The binding site on this interleukin-1, from Afrotheria, poses a problem of mixed chemistry: nonpolar side chains lie close to several arginines. A binder has to cover greasy surface while accommodating charges that prefer water or a polar partner.

Target sequence: MCSLPMARYYIIKDADQKTLYMRDGQLLVGDPDADNCCAEKICVLPNRALDRTKVPILLGIQGGSRCLACVETEEGPSLQLEDVSIEDLYKGGEQATRFTFFQSSMGSAFRLEAAAWPGWFLCGPAESQQPVRLAKESDPSARTEFYFEQSR

Starting binder, an 88-residue minibinder: WGKNLDEFIKLLKKIAKEIRKSKQDVSYDFLKMLIFVFFDEENEEIFDEIIEELDKVAKIKSVKDKIKKLLKVLDKLIKKLEKLKKKQ

The predicted pose of the binder on its target:
């Protein structure tokens, strides 16, 4: 019998209190109230097939029915939302590496590094109401610091 | 599987050592996520107790008292994990 852990849900905010939320099929960073939206409850499961000391996690939206994915493009790795169940990704182990982020602590904040592309991090642009994306660690304009608020 | 337990113990000891040196607080959500990542369902009772204690420590307003209590909770977790290691 598979021991599937219960997923945990978080509201994720940046250093300026901008929040991750969904609008028109995109995951944005900003003020959801200004768009008549609610904060997205990000669904989290671990990827225990990878090095657990790096805190490998999967990130889902819409109850875990879609997940954040890193895909290769001509311009480098890019963030996409894919219609895959977070529970199926959990069961997939190493096959889910491109959906996995390493969570690292930075004081009271954290960063989310793409497991499949070292040095690339989940980030929000400085402008509000813009899509979350991937950026290199060296990009000085990328806002890569986030805060979790656990939601039931 | 036993290797994961050793790694968890070593990581917790490293975190506690760094807190003792720096005297700085940590993200409690990060610690709970770390436990969640390492958690095996067969040891759920141990982790539930520790999670509850971490939630109580997180509410302490004095940073100095918070750090003292945090280190006690981490030491308690380490001891519980070392006992589990010996039963293998």
């Amino acid at each position: 019998m598979c021991s599937l852990p219960m997923a945990r849900y978080y509201i994720i905010k940046d250093a300026d209190q901008k929040t991750l939320y969904m609008r028109d099929g995109q995951l944005l960073v900003g003020d959801p109230d200004a768009d008549n939206c609610c904060a997205e409850k990000i669904c989290v499961l671990p990827n225990r097939a990878l090095d657990r000391t790096k805190v490998p996690i999967l990130l889902g939206i819409q109850g875990g029915s879609r997940c954040l994915a890193c895909v290769e493009t001509e311009e480098g790795p890019s963030l996409q939302l894919e219609d895959v169940s977070i529970e199926d990704l959990y069961k997939g182990g190493e096959q889910a590496t491109r959906f996995t982020f390493f969570q690292s602590s930075m004081g009271s904040a954290f960063r989310l590094e793409a497991a499949a592309w070292p040095g690339w991090f989940l980030c929000g642009p400085a402008e509000s109401q813009q899509p979350v994306r991937l950026a290199k660690e060296s990009d000085p304009s990328a806002r890569t610091e986030f805060y979790f608020e656990q939601s039931r | 599987w036993g290797k994961n337990l050793d790694e968890f113990i070593k990581l917790l000891k490293k975190i506690a050592k760094e807190i003792r040196k720096s005297k700085q607080d940590v993200s409690y959500d990060f610690l709970k996520m770390l436990i969640f990542v390492f958690f095996d369902e067969e040891n759920e009772e141990i982790f539930d107790e520790i999670i509850e204690e971490l939630d109580k420590v997180a509410k302490i307003k004095s940073v100095k008292d918070k750090i003292k209590k945090l280190l006690k909770v981490l030491d308690k977790l380490i001891k519980k994990l070392e006992k589990l290691k010996k039963k293998q």

Nothing was measured in a lab: structures and outcomes alike came from computer prediction. Each mutant of the binder was compared with the baseline, the best design up to that point.

The binder initially made most of its contacts through helix 2. Its Met33 lay against target Tyr10, Val44, Ile57 and Phe148, while its Phe36 and Val37 flanked target Pro46. The backbone of binder residues 36, 37 and 39 hydrogen-bonded to target Arg48.

## Mutant 1

With Asp29Glu, Phe30Ala and Val37Tyr, the design was expected to be a far weaker binder. No reliable pose emerged, so new contacts could not be read. Val37 had nestled among target Pro46, Arg52, Val55 and Pro56, where tyrosine may have been too bulky, but the three mutations were not separated.

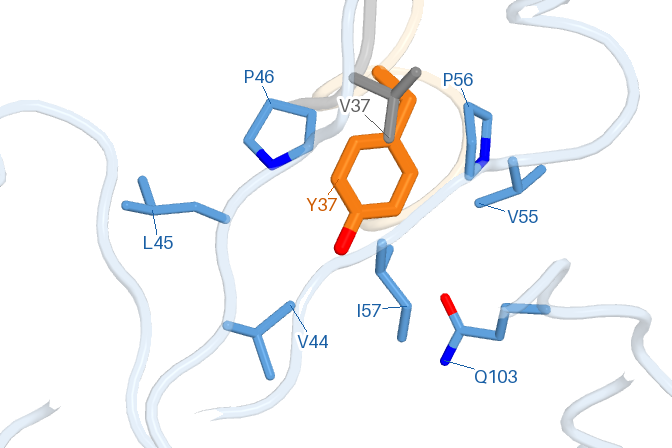
Val37Tyr near target Pro46, Val55 and Pro56, with the old side chain gray, the new one orange and target residues blue. Throughout, dashed lines are the polar contacts of just the one model drawn; the description keeps to bonds found in a majority of the models.

## Mutant 2

Glu41Asp left predicted binding about the same. The loop glutamate had rested against target Ser3, whereas the shorter aspartate formed a salt bridge with target Arg48 and a hydrogen bond to target Tyr90. Exposed polar pairs often barely repay the cost of shedding water, which may explain the result.

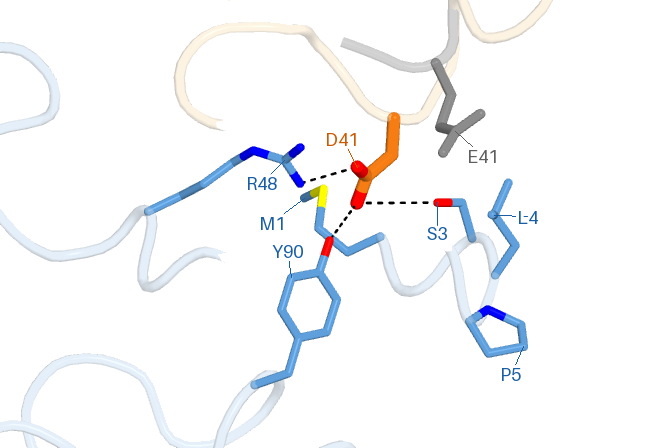
Glu41Asp with target Ser3, Arg48 and Tyr90.

## Mutant 3

Asp29Glu, Lys32Ala and Phe36Pro together were expected to make a weaker binder. Glu29 reached target Phe110, but Ala32 lost the hydrogen bond to target Gln150, and Pro36 gave up packing against target Arg8, Val44, Leu45 and Pro46. The pose also shifted, possibly because proline distorted helix 2.

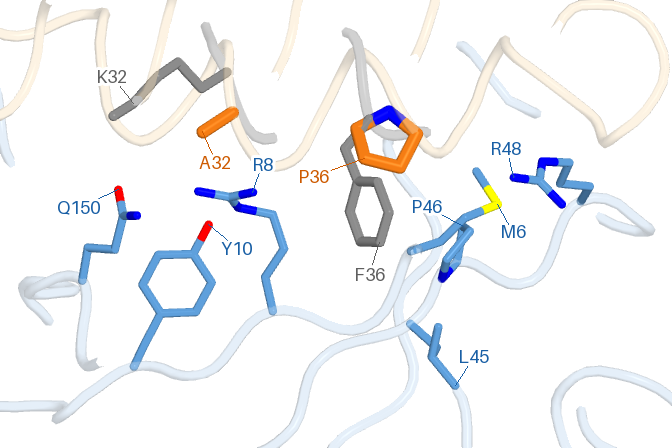
Phe36Pro and Lys32Ala near target Arg8, Pro46 and Gln150.

## Mutant 4

Phe30Ala alone made no appreciable difference to predicted binding. The ring had covered target Val55 and Ser105, while alanine only grazed target Gln103 and Ser105. Binder Met33 picked up target Val55 and Gln103, perhaps compensating.

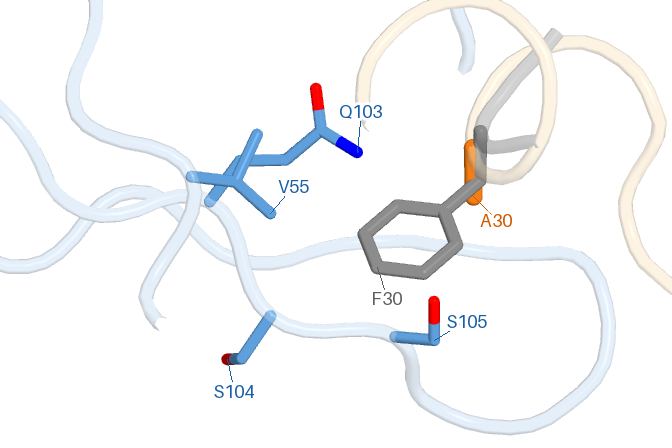
Phe30Ala beside target Val55, Gln103 and Ser105.

## Mutant 5

The Phe38Glu mutant was expected to be a weaker binder. Phenylalanine had lain against target Arg52 and Thr53; glutamate formed a salt bridge with the former and lost the latter. Desolvating a carboxylate here may have cost more than the pairing returned.

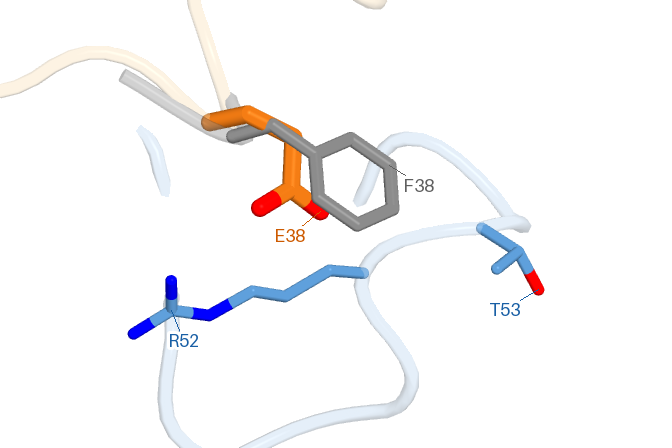
Phe38Glu with target Arg52 and Thr53.

## Mutant 6

Combining Asn4Tyr, Phe36Glu and Val37Tyr gave what was expected to be a much weaker binder, with no trustworthy pose. Asn4 had touched target Arg52, and the other two residues had enclosed target Pro46. Val37Tyr was shared with mutant 1, making it a suspect, although a charge replacing Phe36 could also have hurt.

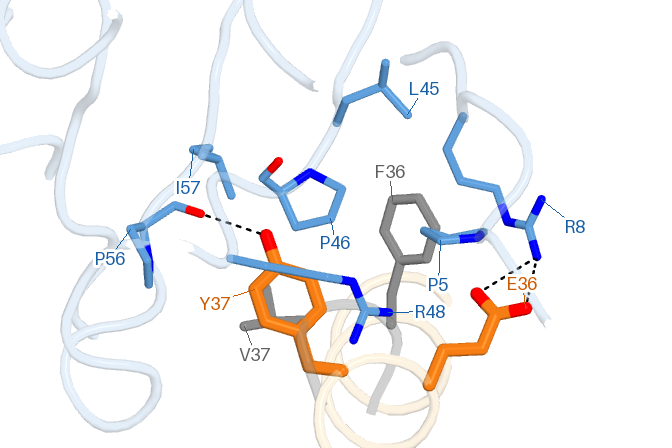
Val37Tyr and Phe36Glu around target Leu45, Pro46 and Pro56.

## Mutant 7

Predicted binding held steady with Lys32Val, Phe39Leu and Glu41Ile. Val32 traded the hydrogen bond to target Gln150 for packing against target Arg8, and Ile41 touched target Met6 instead of Ser3. Leu39 kept the bond to target Arg48, which came from the backbone and so needed no particular side chain.

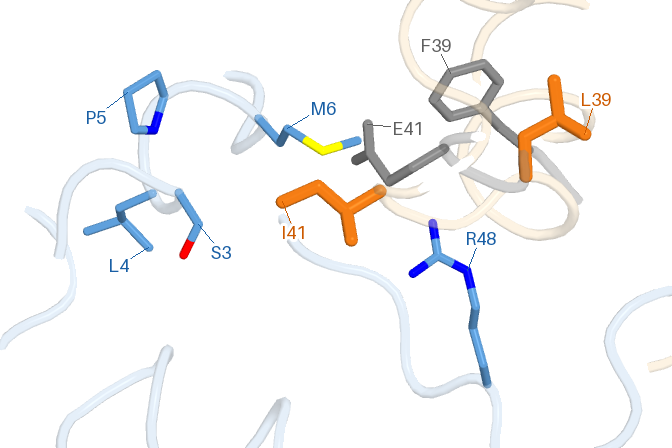
Glu41Ile and Phe39Leu near target Ser3, Met6 and Arg48.

## Mutant 8

On its own, Asp29Glu was expected to give a stronger binder, and it entered the baseline. Aspartate had scarcely reached target Phe148 and Gln150, whereas glutamate lay against target Phe110. Its extra methylene may have improved packing, and glutamate also suits helices better. The earlier losses that included it therefore probably came from the accompanying mutations.

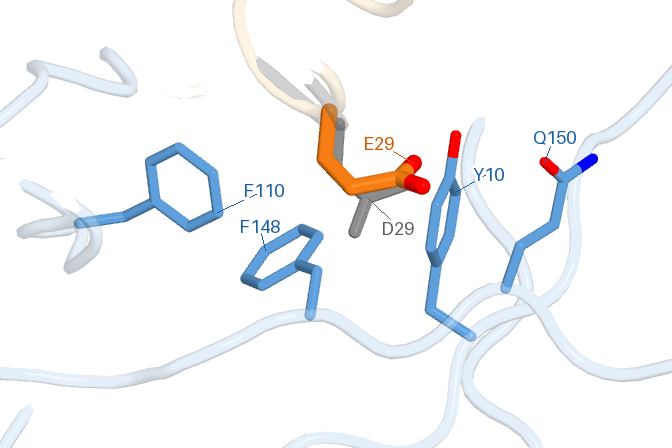
Asp29Glu among target Phe110, Phe148 and Gln150.

## Mutant 9

Phe38Asn was expected to bind about as well as the baseline. Asparagine lost the ring's contact with target Thr53, but stayed against target Arg52 and added a hydrogen bond to its backbone. The ring thus appeared dispensable, suggesting that glutamate's charge or shape had been the trouble in mutant 5.

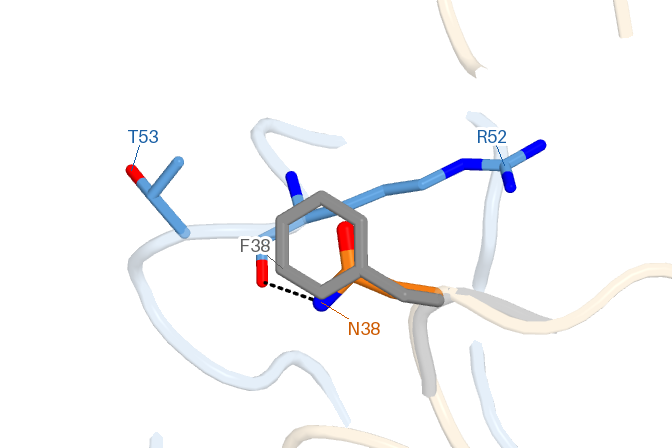
Phe38Asn with target Arg52 and Thr53.

## Mutant 10

Little changed in predicted binding with Phe36Leu. Leucine lost the packing against target Arg8, Leu45 and Pro46 but preserved the backbone bond to target Arg48. A residue that was nonpolar and compatible with the helix may have been enough.

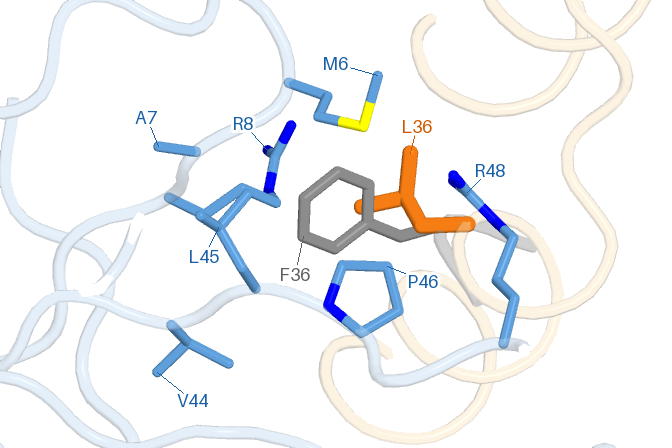
Phe36Leu near target Arg8, Pro46 and Arg48.

## Mutant 11

Asp40Glu produced what was expected to be a stronger binder, and was kept. The loop aspartate had made no lasting contact, but glutamate formed a salt bridge with target Arg52, plausibly through its longer reach. Unlike Phe38Glu, this paired with the arginine without adding a charge or sacrificing a ring. Binder Glu41 also gained a hydrogen bond to target Tyr90.

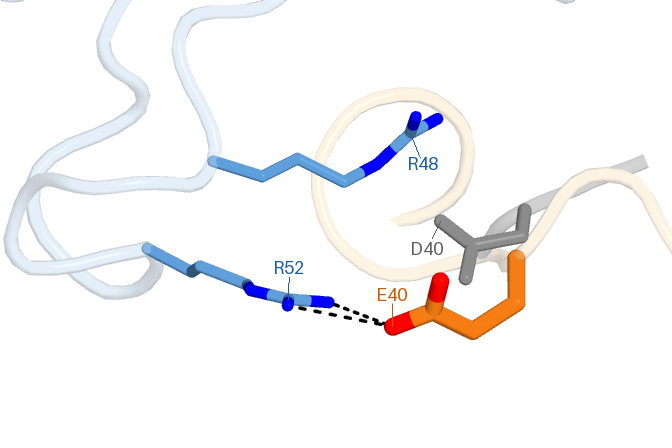
Asp40Glu with target Arg48 and Arg52.

## Mutant 12

The mutant carrying Glu7Ile, Ser27Pro and Glu41Asp was expected to be a stronger binder, so all three were carried forward. Ile7 removed a negative charge near target Asp51, though it only brushed target Thr53. Pro27 made little contact but may have stiffened its loop. Asp41 retained the bonds that Glu41 now made to target Arg48 and Tyr90. No single mutation could be credited.

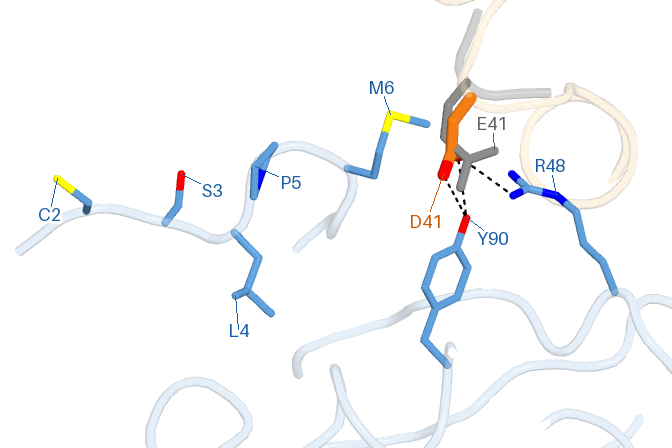
Glu41Asp near target Pro5, Arg48 and Tyr90.

## Mutant 13

Met33Asp was expected to yield a far weaker binder. Methionine had filled a patch formed by target Tyr10, Val44, Val55, Ile57, Gln103 and Phe148. Aspartate gained a salt bridge with target Arg8 and hydrogen bonds to target Tyr10 and Gln103, but abandoned the four nonpolar residues. The polar bonds apparently could not pay for that lost packing.

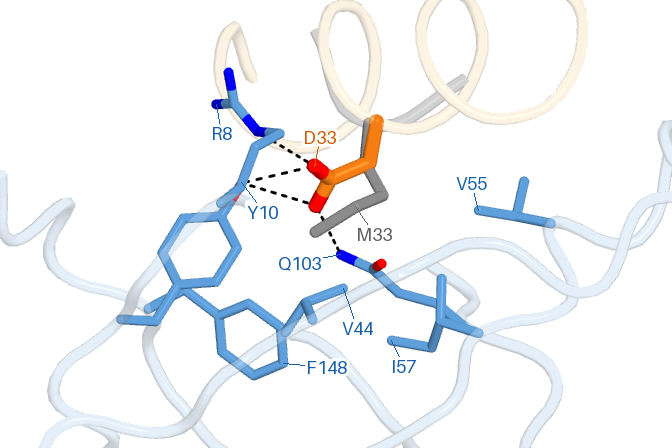
Met33Asp among target Arg8, Tyr10, Val44, Ile57 and Phe148.

## Mutant 14

A weaker binder was expected from Asn4His, Asp41Asn and Ile51Ala. His4 still touched target Arg52, but neutral Asn41 lost the bonds to target Arg48 and Tyr90. Ala51 gave up a marginal contact with target Arg8 and may have loosened the binder's own packing. Since an earlier baseline had tolerated isoleucine at 41, the lost charge was an uncertain explanation.

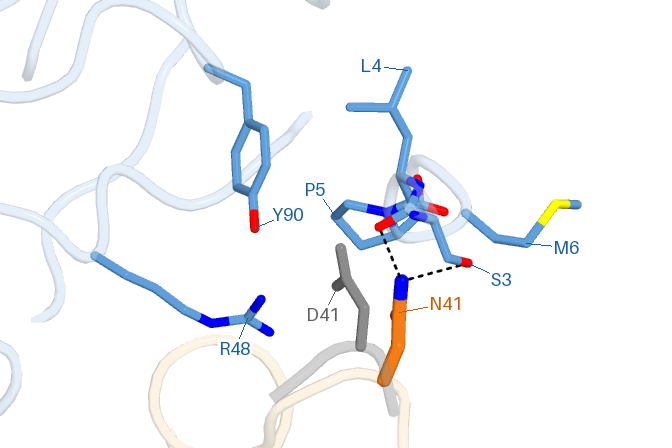
Asp41Asn with target Ser3, Arg48 and Tyr90.

## Mutant 15

With Asn4Arg, Leu34Trp and Phe38Gln, the design was expected to be a much weaker binder. Arg4 put a positive charge beside target Arg52. Trp34 pressed against target Val55, which leucine had only skimmed, and Gln38 exchanged packing on target Arg52 and Thr53 for a hydrogen bond to the arginine's backbone. Repulsion, crowding and lost packing could each have contributed.

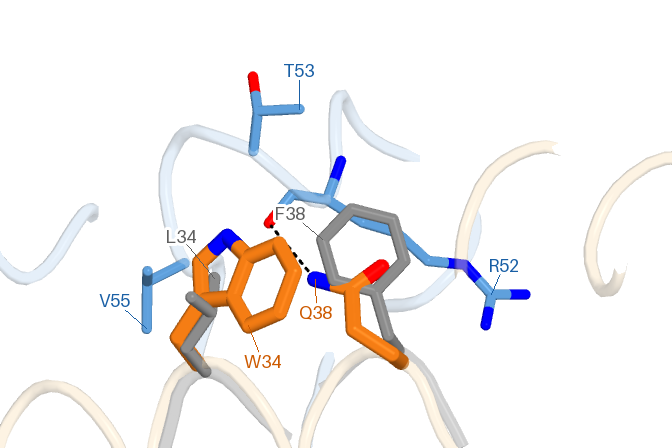
Phe38Gln and Leu34Trp near target Arg52, Thr53 and Val55.

## Mutant 16

Phe30Ala, Phe39Val and Val73Ala were together expected to make a stronger binder, which became the baseline. Ala30 kept contact with target Phe110 while releasing target Val55, Gln103, Ser104 and Ser105. Val39 preserved the backbone bond to target Arg48, and position 73 stayed off the interface. The contacts did not explain the gain, and Phe30Ala alone had been neutral earlier.

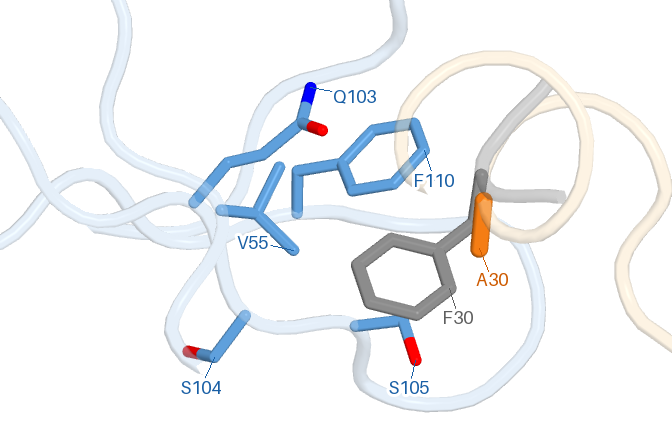
Phe30Ala near target Val55, Ser105 and Phe110.

## Mutant 17

Lys85Ala left the expected binding essentially unchanged. Neither side chain at this helix 4 position made a persistent contact with the target.

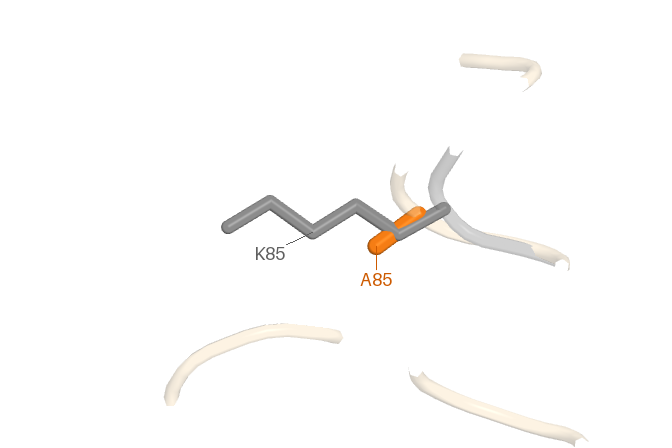
Lys85Ala, with no target residue close enough to be drawn.

## The resulting design

Mutant 16 was the best overall, carrying Glu7Ile, Ser27Pro, Asp29Glu, Phe30Ala, Phe39Val, Asp40Glu, Glu41Asp and Val73Ala. It was expected to be a far stronger binder than the start, and its interface was predicted with confidence.

Final sequence: WGKNLDIFIKLLKKIAKEIRKSKQDVPYEALKMLIFVFVEDENEEIFDEIIEELDKVAKIKSVKDKIKKLLKALDKLIKKLEKLKKKQ

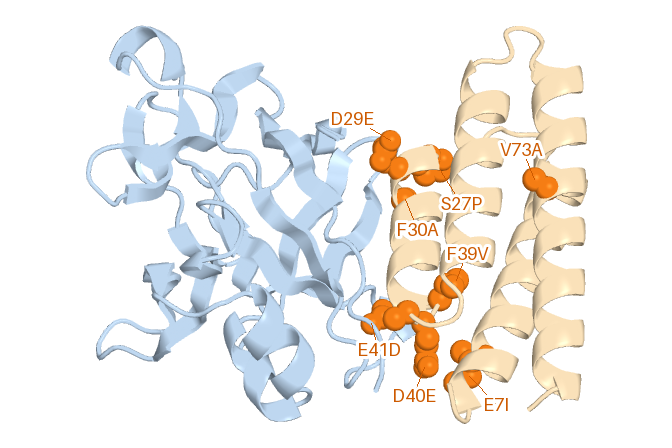
The whole final complex, with the target pale blue, the binder pale orange and side chains that differ from the start as orange spheres.

## What the target wanted

The predictions favored a nonpolar center on binder helix 2: methionine at 33 over the patch around target Val44, Ile57 and Phe148, compact valine at 37 by target Pro46, and phenylalanine or leucine at 36. Target Arg48 was held by the backbone of binder residues 36, 37 and 39. Binder position 30 needed no ring, and 38 accepted phenylalanine or asparagine.

Around that center, they favored acids with enough reach: binder Glu29 against target Phe110 and binder Glu40 paired with target Arg52. An acid at 41 engaged target Arg48 and Tyr90, though its own benefit was not established.

The clearest things to avoid were aspartate at binder position 33 and glutamate at 38, both of which lowered predicted binding despite forming salt bridges. Tyrosine at 37, proline or glutamate at 36, tryptophan at 34 and arginine at 4 were also suspect, but were tested only alongside other mutations.